# Reshaping a minibinder against an EF hand

Our target was an EF hand protein from Necator americanus.

Target sequence: MGDAVADALEQLTAEQIEQFRKYFNMFDKENKGYIKATQVGQILRTMGQAFEERDLKQLIKEFDTDGSGEIEFEEFAAMVANFVVNSEDNEGLEEELREAFRLYDKEGNGYINVSDLRDILRALDENVSEEELDEMIAEIDTDGSGTVDFDEFMEMMSGE

Starting minibinder: MSKKERKLKKIIRELIRQKKKFRKRYRIAERRASPEEKKALRKKYRKVIAPFAFYIFYYKLKLKRLQ

This is the structural model for those sequences.
């Protein structure tokens, strides 16, 4: 339990934690330090997060092991993290991604050929079809240059 | 949100979490390392981190296509 919460919290940015606390405080108006488990779904809807009720019920069961029906902030933040995709935080992100890009840009050209990218993507998911790869490449290589440069890679990686 | 979309979001989040954990361990090891050890650690780190970056890139692309 504590390990799962700690692991989830490690992946949240300070901005995300602040946002989640803001929503948590809207429902913990008396500043008790907890909210009712029955309120988590409403908070998710208020945040604009789509979810299935069965997934939420399972998470509540996992975190509310004593059946109190009370969810502390850290537990709430960990639960919400299951429904959102985290952006990479900016601390060291650009340098780290540039290093990753250079590993595959073997000649140091500042780009990766789409044929090489196709091979990388195929290796990542052996079940992907050639048609799906064609569609992915077409979406990446909109101008038909036959390459993906670091700026294009970075733009995809920094989006939510 | 579709079941497929939710599954992809979960995969992306887990990949980011694992990458951050590895980066944290690497920085701790780097602070404690001798100059000779630092060079080897950086080389190893680069080889491990690049696949994570491209896995995240791949799954973000798949998610974008569903949206």

Every structure and outcome we will discuss was predicted by computation, and nothing was measured.

## 1. Ala50Ser and Ala53Val

We began on the binder's second helix with Ala50Ser and Ala53Val. The pair ranked better and became the parent sequence, the basis for further swaps. Ser50 kept alanine's contact with target Ala100. Ala53 had only grazed the target, whereas Val53, in a shifted pose, rested against target Leu97, Ala100 and Phe153. Valine plausibly filled that nonpolar space better, though neither swap was tested alone.

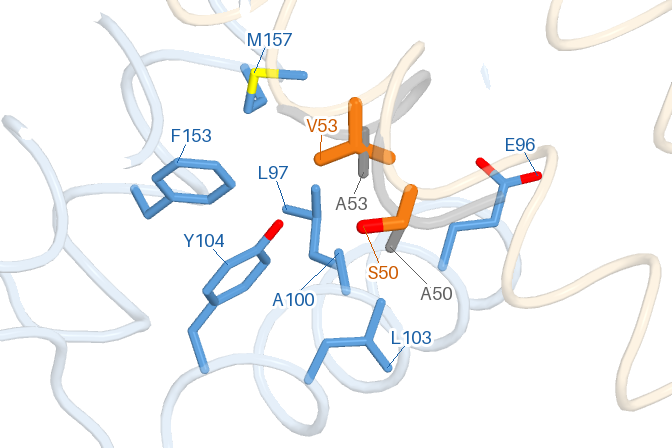
Ala53Val and Ala50Ser near target Leu97, Ala100 and Phe153, with old side chains gray, new ones orange and target residues blue. Throughout, dashed lines are the polar contacts of just the one model drawn; the discussion ignores those that don't recur across predictions.

## 2. Lys19Glu, Phe54Met and Phe57Leu

Next came Lys19Glu, Phe54Met and Phe57Leu, which together ranked about the same, so the parent sequence stayed. On the first helix, Glu19 turned a salt bridge with target Glu96 into a meeting of like charges. Met54 remained among the target's hydrophobic residues, while Leu57 kept only target Met157 from phenylalanine's broad patch. You might have expected a penalty, and the contacts did not explain its absence.

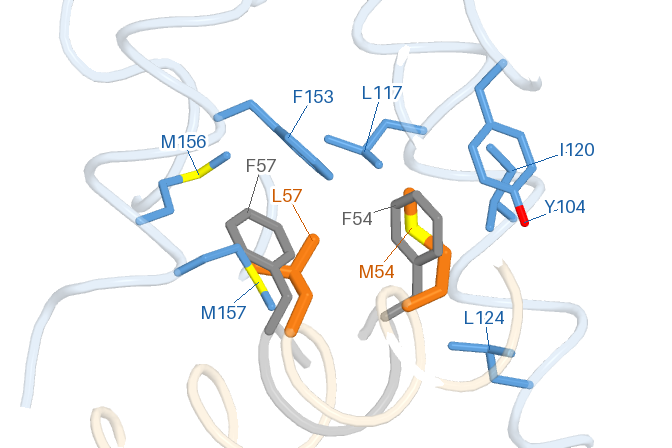
Phe54Met and Phe57Leu with target Tyr104, Ile120, Phe153 and Met157.

## 3. Lys21Met, Lys64Gly and Arg65Ala

Lys21Met, Lys64Gly and Arg65Ala were predicted to be harmless as a group, but were not kept. They removed salt bridges to target Asp7, Glu139 and Glu135, respectively. Met21 met target Asp55 and Leu59 instead, and Ala65 still lay against target Glu135 and Met136. Exposed ion pairs compete with water, which may be why these seemed dispensable.

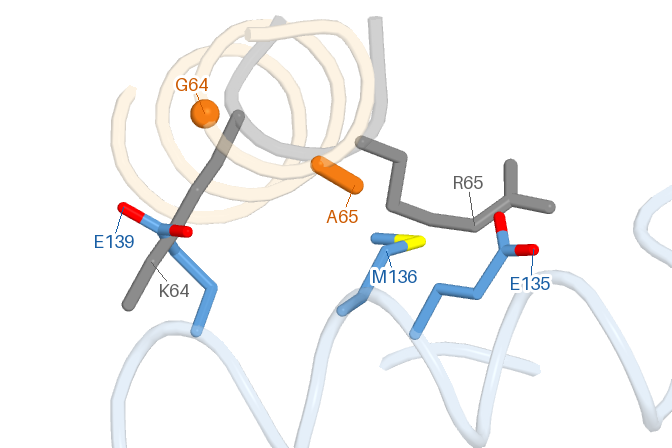
Arg65Ala and Lys64Gly near target Glu135, Met136 and Glu139, with the old binder laid onto the new pose.

## 4. Arg25Met, Tyr55Met and Leu61Met

With Arg25Met, Tyr55Met and Leu61Met, the ranking hardly moved, and the parent sequence stood. Binder position 25 had no lasting contact either way. Met55 still touched target Leu124 but lost tyrosine's hydrogen bond to its backbone. At binder position 61, target Ile140 gave way to Met136, Glu139 and Met156, apparently an even trade.

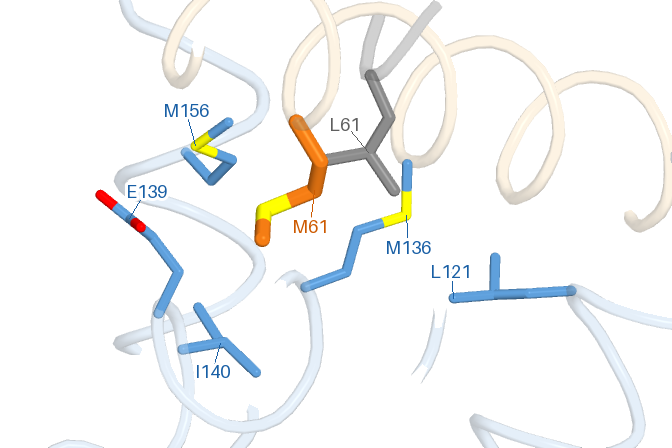
Leu61Met with target Met136, Glu139, Ile140 and Met156.

## 5. Lys24Glu, Tyr55Phe and Lys60Arg

The calculation disfavored Lys24Glu, Tyr55Phe and Lys60Arg, and the set was dropped. Glu24 lost a faint contact with target Gln11, and Phe55 lacked the hydroxyl that had bonded to target Leu124. Lys60 had hydrogen-bonded to the target backbone at Met156, Met157 and Gly159, but arginine reached only Met157. Since the tyrosine bond had vanished without apparent cost in trial 4, Lys60Arg was a reasonable suspect, though an unproven one.

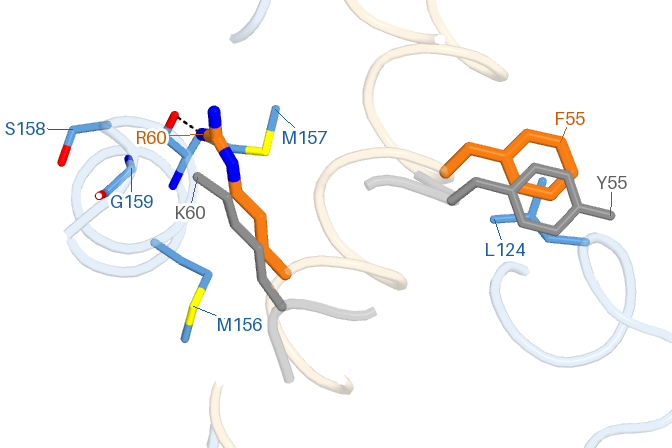
Lys60Arg and Tyr55Phe with target Leu124, Met156, Met157 and Gly159.

## 6. Arg46Leu

A single swap on the second helix, Arg46Leu, was predicted to be helpful and entered the parent sequence. Leucine gave up the salt bridge with target Glu99 while still leaning on that residue. The pose shifted, bringing binder Lys43 and Lys47 against target Leu103. Remember that glutamate has a nonpolar stem: leucine may have suited it while letting the helix settle differently.

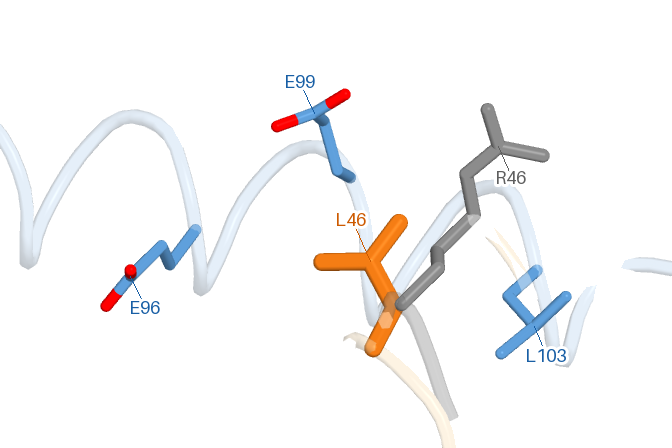
Arg46Leu near target Glu96, Glu99 and Leu103, with the old binder laid onto the new pose.

## 7. Arg13Lys, Leu46Phe and Tyr58Phe

The design with Arg13Lys, Leu46Phe and Tyr58Phe was expected to be a weaker binder and was set aside. Binder position 13 had no stable partner before or after. Phe46 spread across target Glu95, Glu96 and Glu99, while Phe58 kept target Met136 but exchanged Glu139 and Ile140 for Leu121. As the binder moved, its Lys20 lost a salt bridge to target Asp89. A bulky ring may have suited the glutamate patch poorly, but we could not separate the swaps.

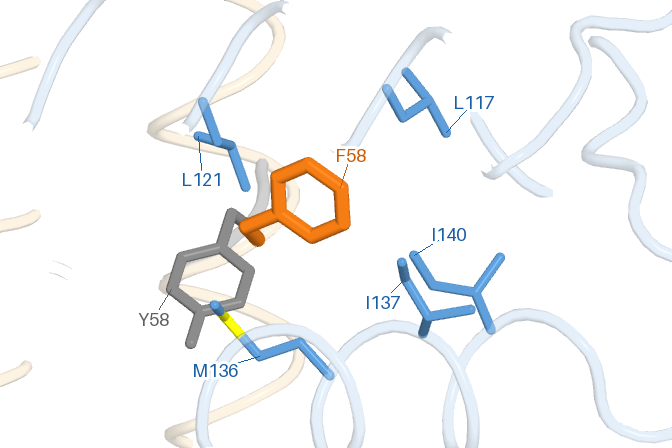
Tyr58Phe near target Leu121, Met136 and Ile140, with the old binder laid onto the new pose.

## 8. Glu5Lys and Phe57Tyr

Glu5Lys with Phe57Tyr ranked level with the parent sequence and was not adopted. Neither residue at binder position 5 engaged the target consistently. Despite a change of pose, Tyr57 held on to target Phe153 and Met157 and picked up Val148 and Met156 in place of other hydrophobic neighbors. The site appeared to tolerate a hydroxyl.

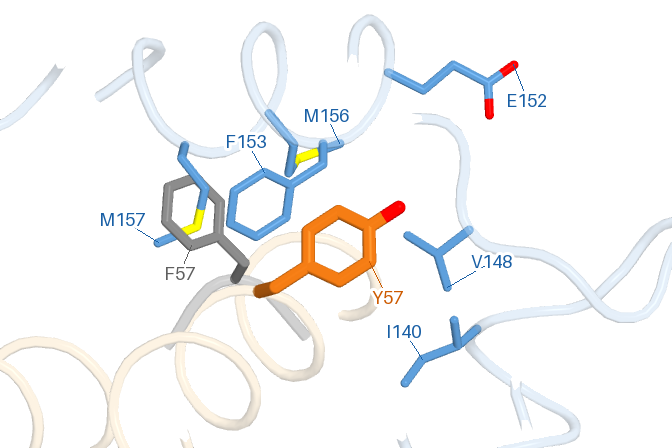
Phe57Tyr near target Val148, Phe153, Met156 and Met157, with the old binder laid onto the new pose.

## 9. Lys20Arg, Arg23Lys and Lys47Leu

Lys20Arg, Arg23Lys and Lys47Leu were favored by the calculation, and all were carried forward. Arg20 preserved the salt bridge to target Asp89 and added contact with target Val85. Where Arg23 had only brushed target Glu96, Lys23 paired with it and hydrogen-bonded to the target backbone at Asp89 and Glu91. Binder Arg27 also found target Glu91, while Leu47 stayed on target Leu103. A closer match between the basic first helix and this acidic stretch probably helped, although no swap was isolated.

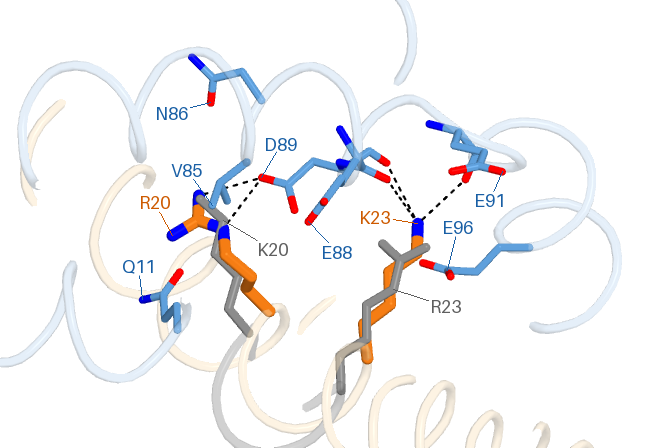
Lys20Arg and Arg23Lys with target Val85, Asp89, Glu91 and Glu96.

## 10. Arg65Lys

Arg65Lys was predicted to be neutral, leaving the parent sequence unchanged. Near the end of the second helix, both side chains donated a hydrogen bond to the backbone of target Glu139, so lysine seemed to do the same job.

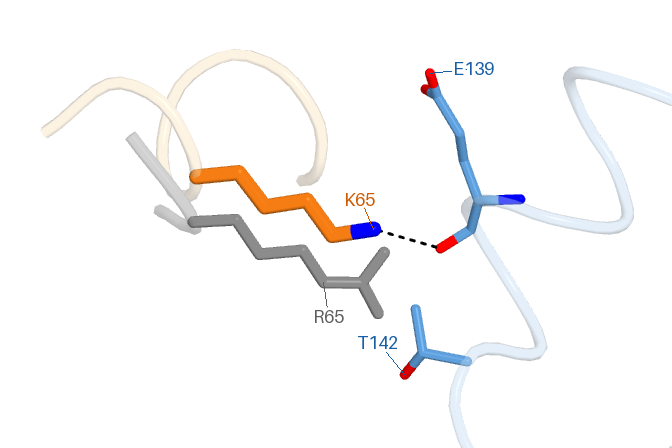
Arg65Lys with target Glu139 and Thr142.

## 11. Pro51Asp

Pro51Asp ranked worse and was discarded. We usually distrust proline within a helix, but this one lay against target Ile120 and Leu124. Aspartate found no lasting partner, the pose changed, and binder Arg27 lost its salt bridge to target Glu91. The likely lesson was that proline's compact ring fitted a hydrophobic surface where a charge did not.

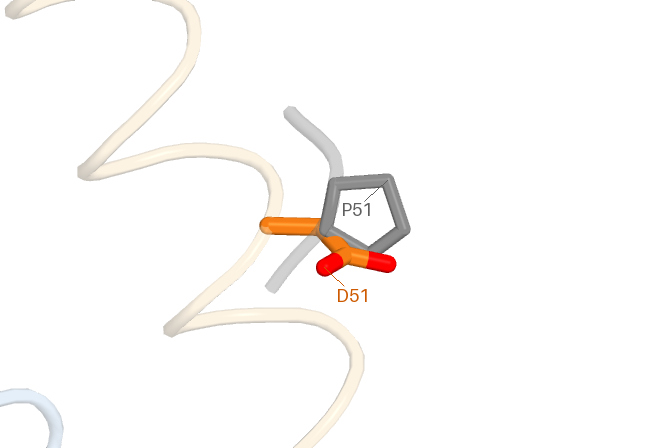
Pro51Asp, with the old binder laid onto the new pose and no target residue near enough to draw.

## 12. Arg20Gln and Pro51Leu

Arg20Gln with Pro51Leu was predicted to be very harmful, and we kept the parent sequence. Uncharged Gln20 lost the salt bridge to target Asp89 and the contact with target Val85. Leu51 lost target Ile120 and only skimmed Leu124. In the altered pose, binder Lys23 and Arg27 also lost bonds to the acidic stretch. Either swap could have dominated, but being hydrophobic did not let leucine reproduce proline's fit.

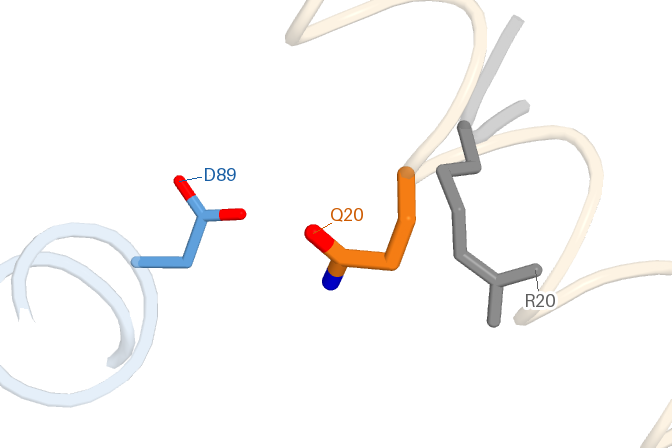
Arg20Gln near target Asp89, with the old binder laid onto the new pose.

## 13. Phe54Trp and Arg65Ala

The design with Phe54Trp and Arg65Ala was expected to be a stronger binder and became the parent sequence. With a shift in pose, Trp54 kept most of phenylalanine's pocket, losing target Phe101 but gaining Ala100 and Leu124. It also hydrogen-bonded to the backbone of target Ala100, as an indole can and a phenyl ring cannot. Ala65 traded a backbone bond at target Glu139 for contact with Glu135 and Met136. Earlier trials involving binder position 65 had been neutral, so tryptophan looked the likelier cause, though it was never tested alone.

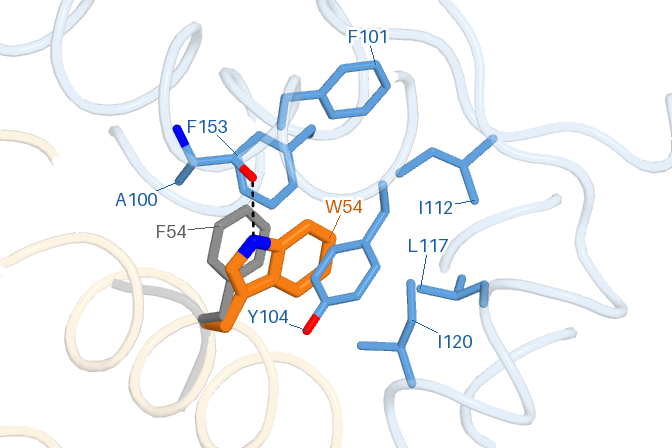
Phe54Trp near target Ala100, Tyr104, Ile120 and Phe153, with the old binder laid onto the new pose.

## 14. Lys19Leu and Tyr58Glu

Lys19Leu and Tyr58Glu were disfavored by the calculation and left behind. Leu19 touched target Leu93 but could not form lysine's salt bridge with target Glu96. Tyr58 had covered target Leu121, Leu124 and Met136 and hydrogen-bonded to target Asp125. Glu58 lost that bond and put a negative charge beside the aspartate. Repulsion was a plausible cause, although binder Arg20 also came away from target Val85 and Asp89.

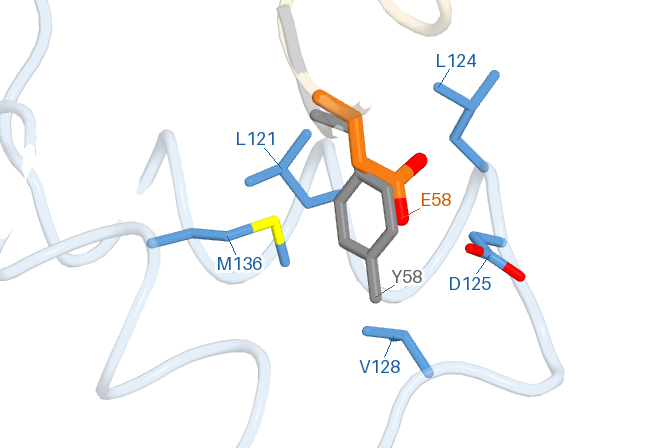
Tyr58Glu with target Leu121, Leu124, Asp125 and Met136.

## 15. Tyr55Thr

Tyr55Thr was predicted to be harmless, but did not displace the parent sequence. The shorter threonine scarcely reached target Leu124, where tyrosine had rested, which suggested that this ring contributed little.

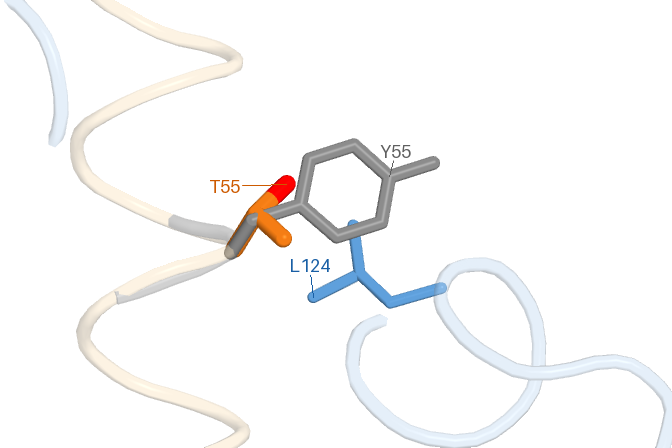
Tyr55Thr beside target Leu124.

## 16. Gln18Glu and Lys44Glu

Gln18Glu and Lys44Glu, one on each helix, ranked about the same and were not retained. Neither position held a stable target contact before or after, which probably explained why added negative charge was tolerated.

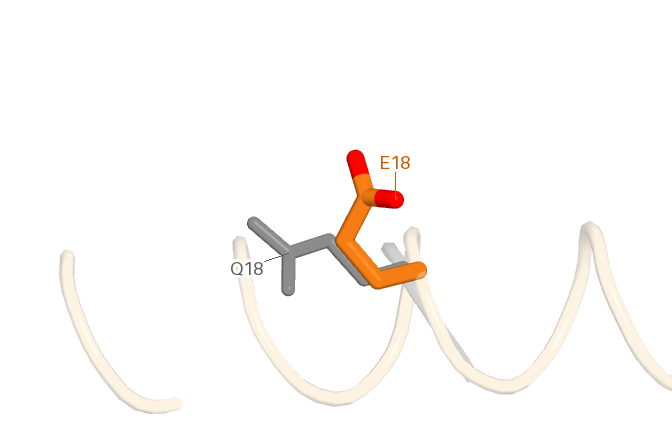
Gln18Glu, with no target residue near enough to draw.

## What this target wants from a binder

The best design came from trial 13. It carried Lys20Arg, Arg23Lys, Arg46Leu, Lys47Leu, Ala50Ser, Ala53Val, Phe54Trp and Arg65Ala, ranked far better than the start, and had a confidently predicted interface.

Final sequence: MSKKERKLKKIIRELIRQKRKFKKRYRIAERRASPEEKKALRKKYLLVISPFVWYIFYYKLKLKALQ

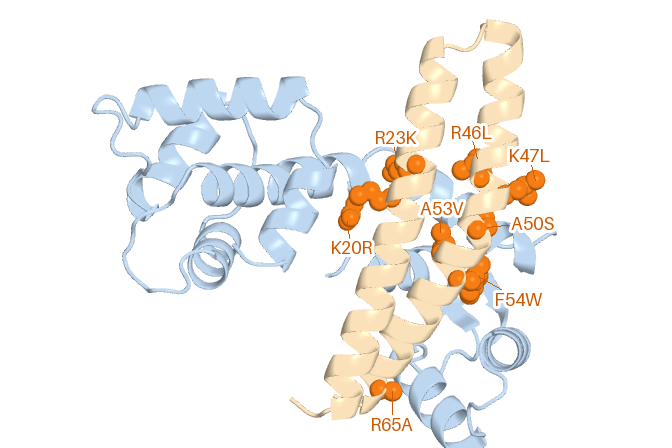
The final complex, with the target pale blue, the binder pale orange and side chains that differ from the start as orange spheres.

So what should you take away? The predictions favored a hydrophobic face on the binder's second helix. Val53 met target Leu97, Ala100 and Phe153, Trp54 filled the neighboring pocket and bonded to its backbone, and Tyr58 combined nonpolar contact with a bond to target Asp125. Leucine was preferred to arginine at binder position 46, and proline was never bettered at 51. Binder positions 57 and 61 accepted other large, mostly nonpolar side chains, while 55 and 65 were permissive.

Around that core, the predictions favored positive residues: binder Arg20, Lys23 and Arg27 facing the target's acidic stretch from Glu88 to Glu96, and binder Lys60 against the backbone near the target's C terminus. They argued against aspartate at binder position 51. Less certainly, because the swaps came in groups, they also argued against leucine there, a bulky ring at 46, arginine at 60, losing the charge at 20, and replacing Tyr58 with phenylalanine or with an acid beside target Asp125.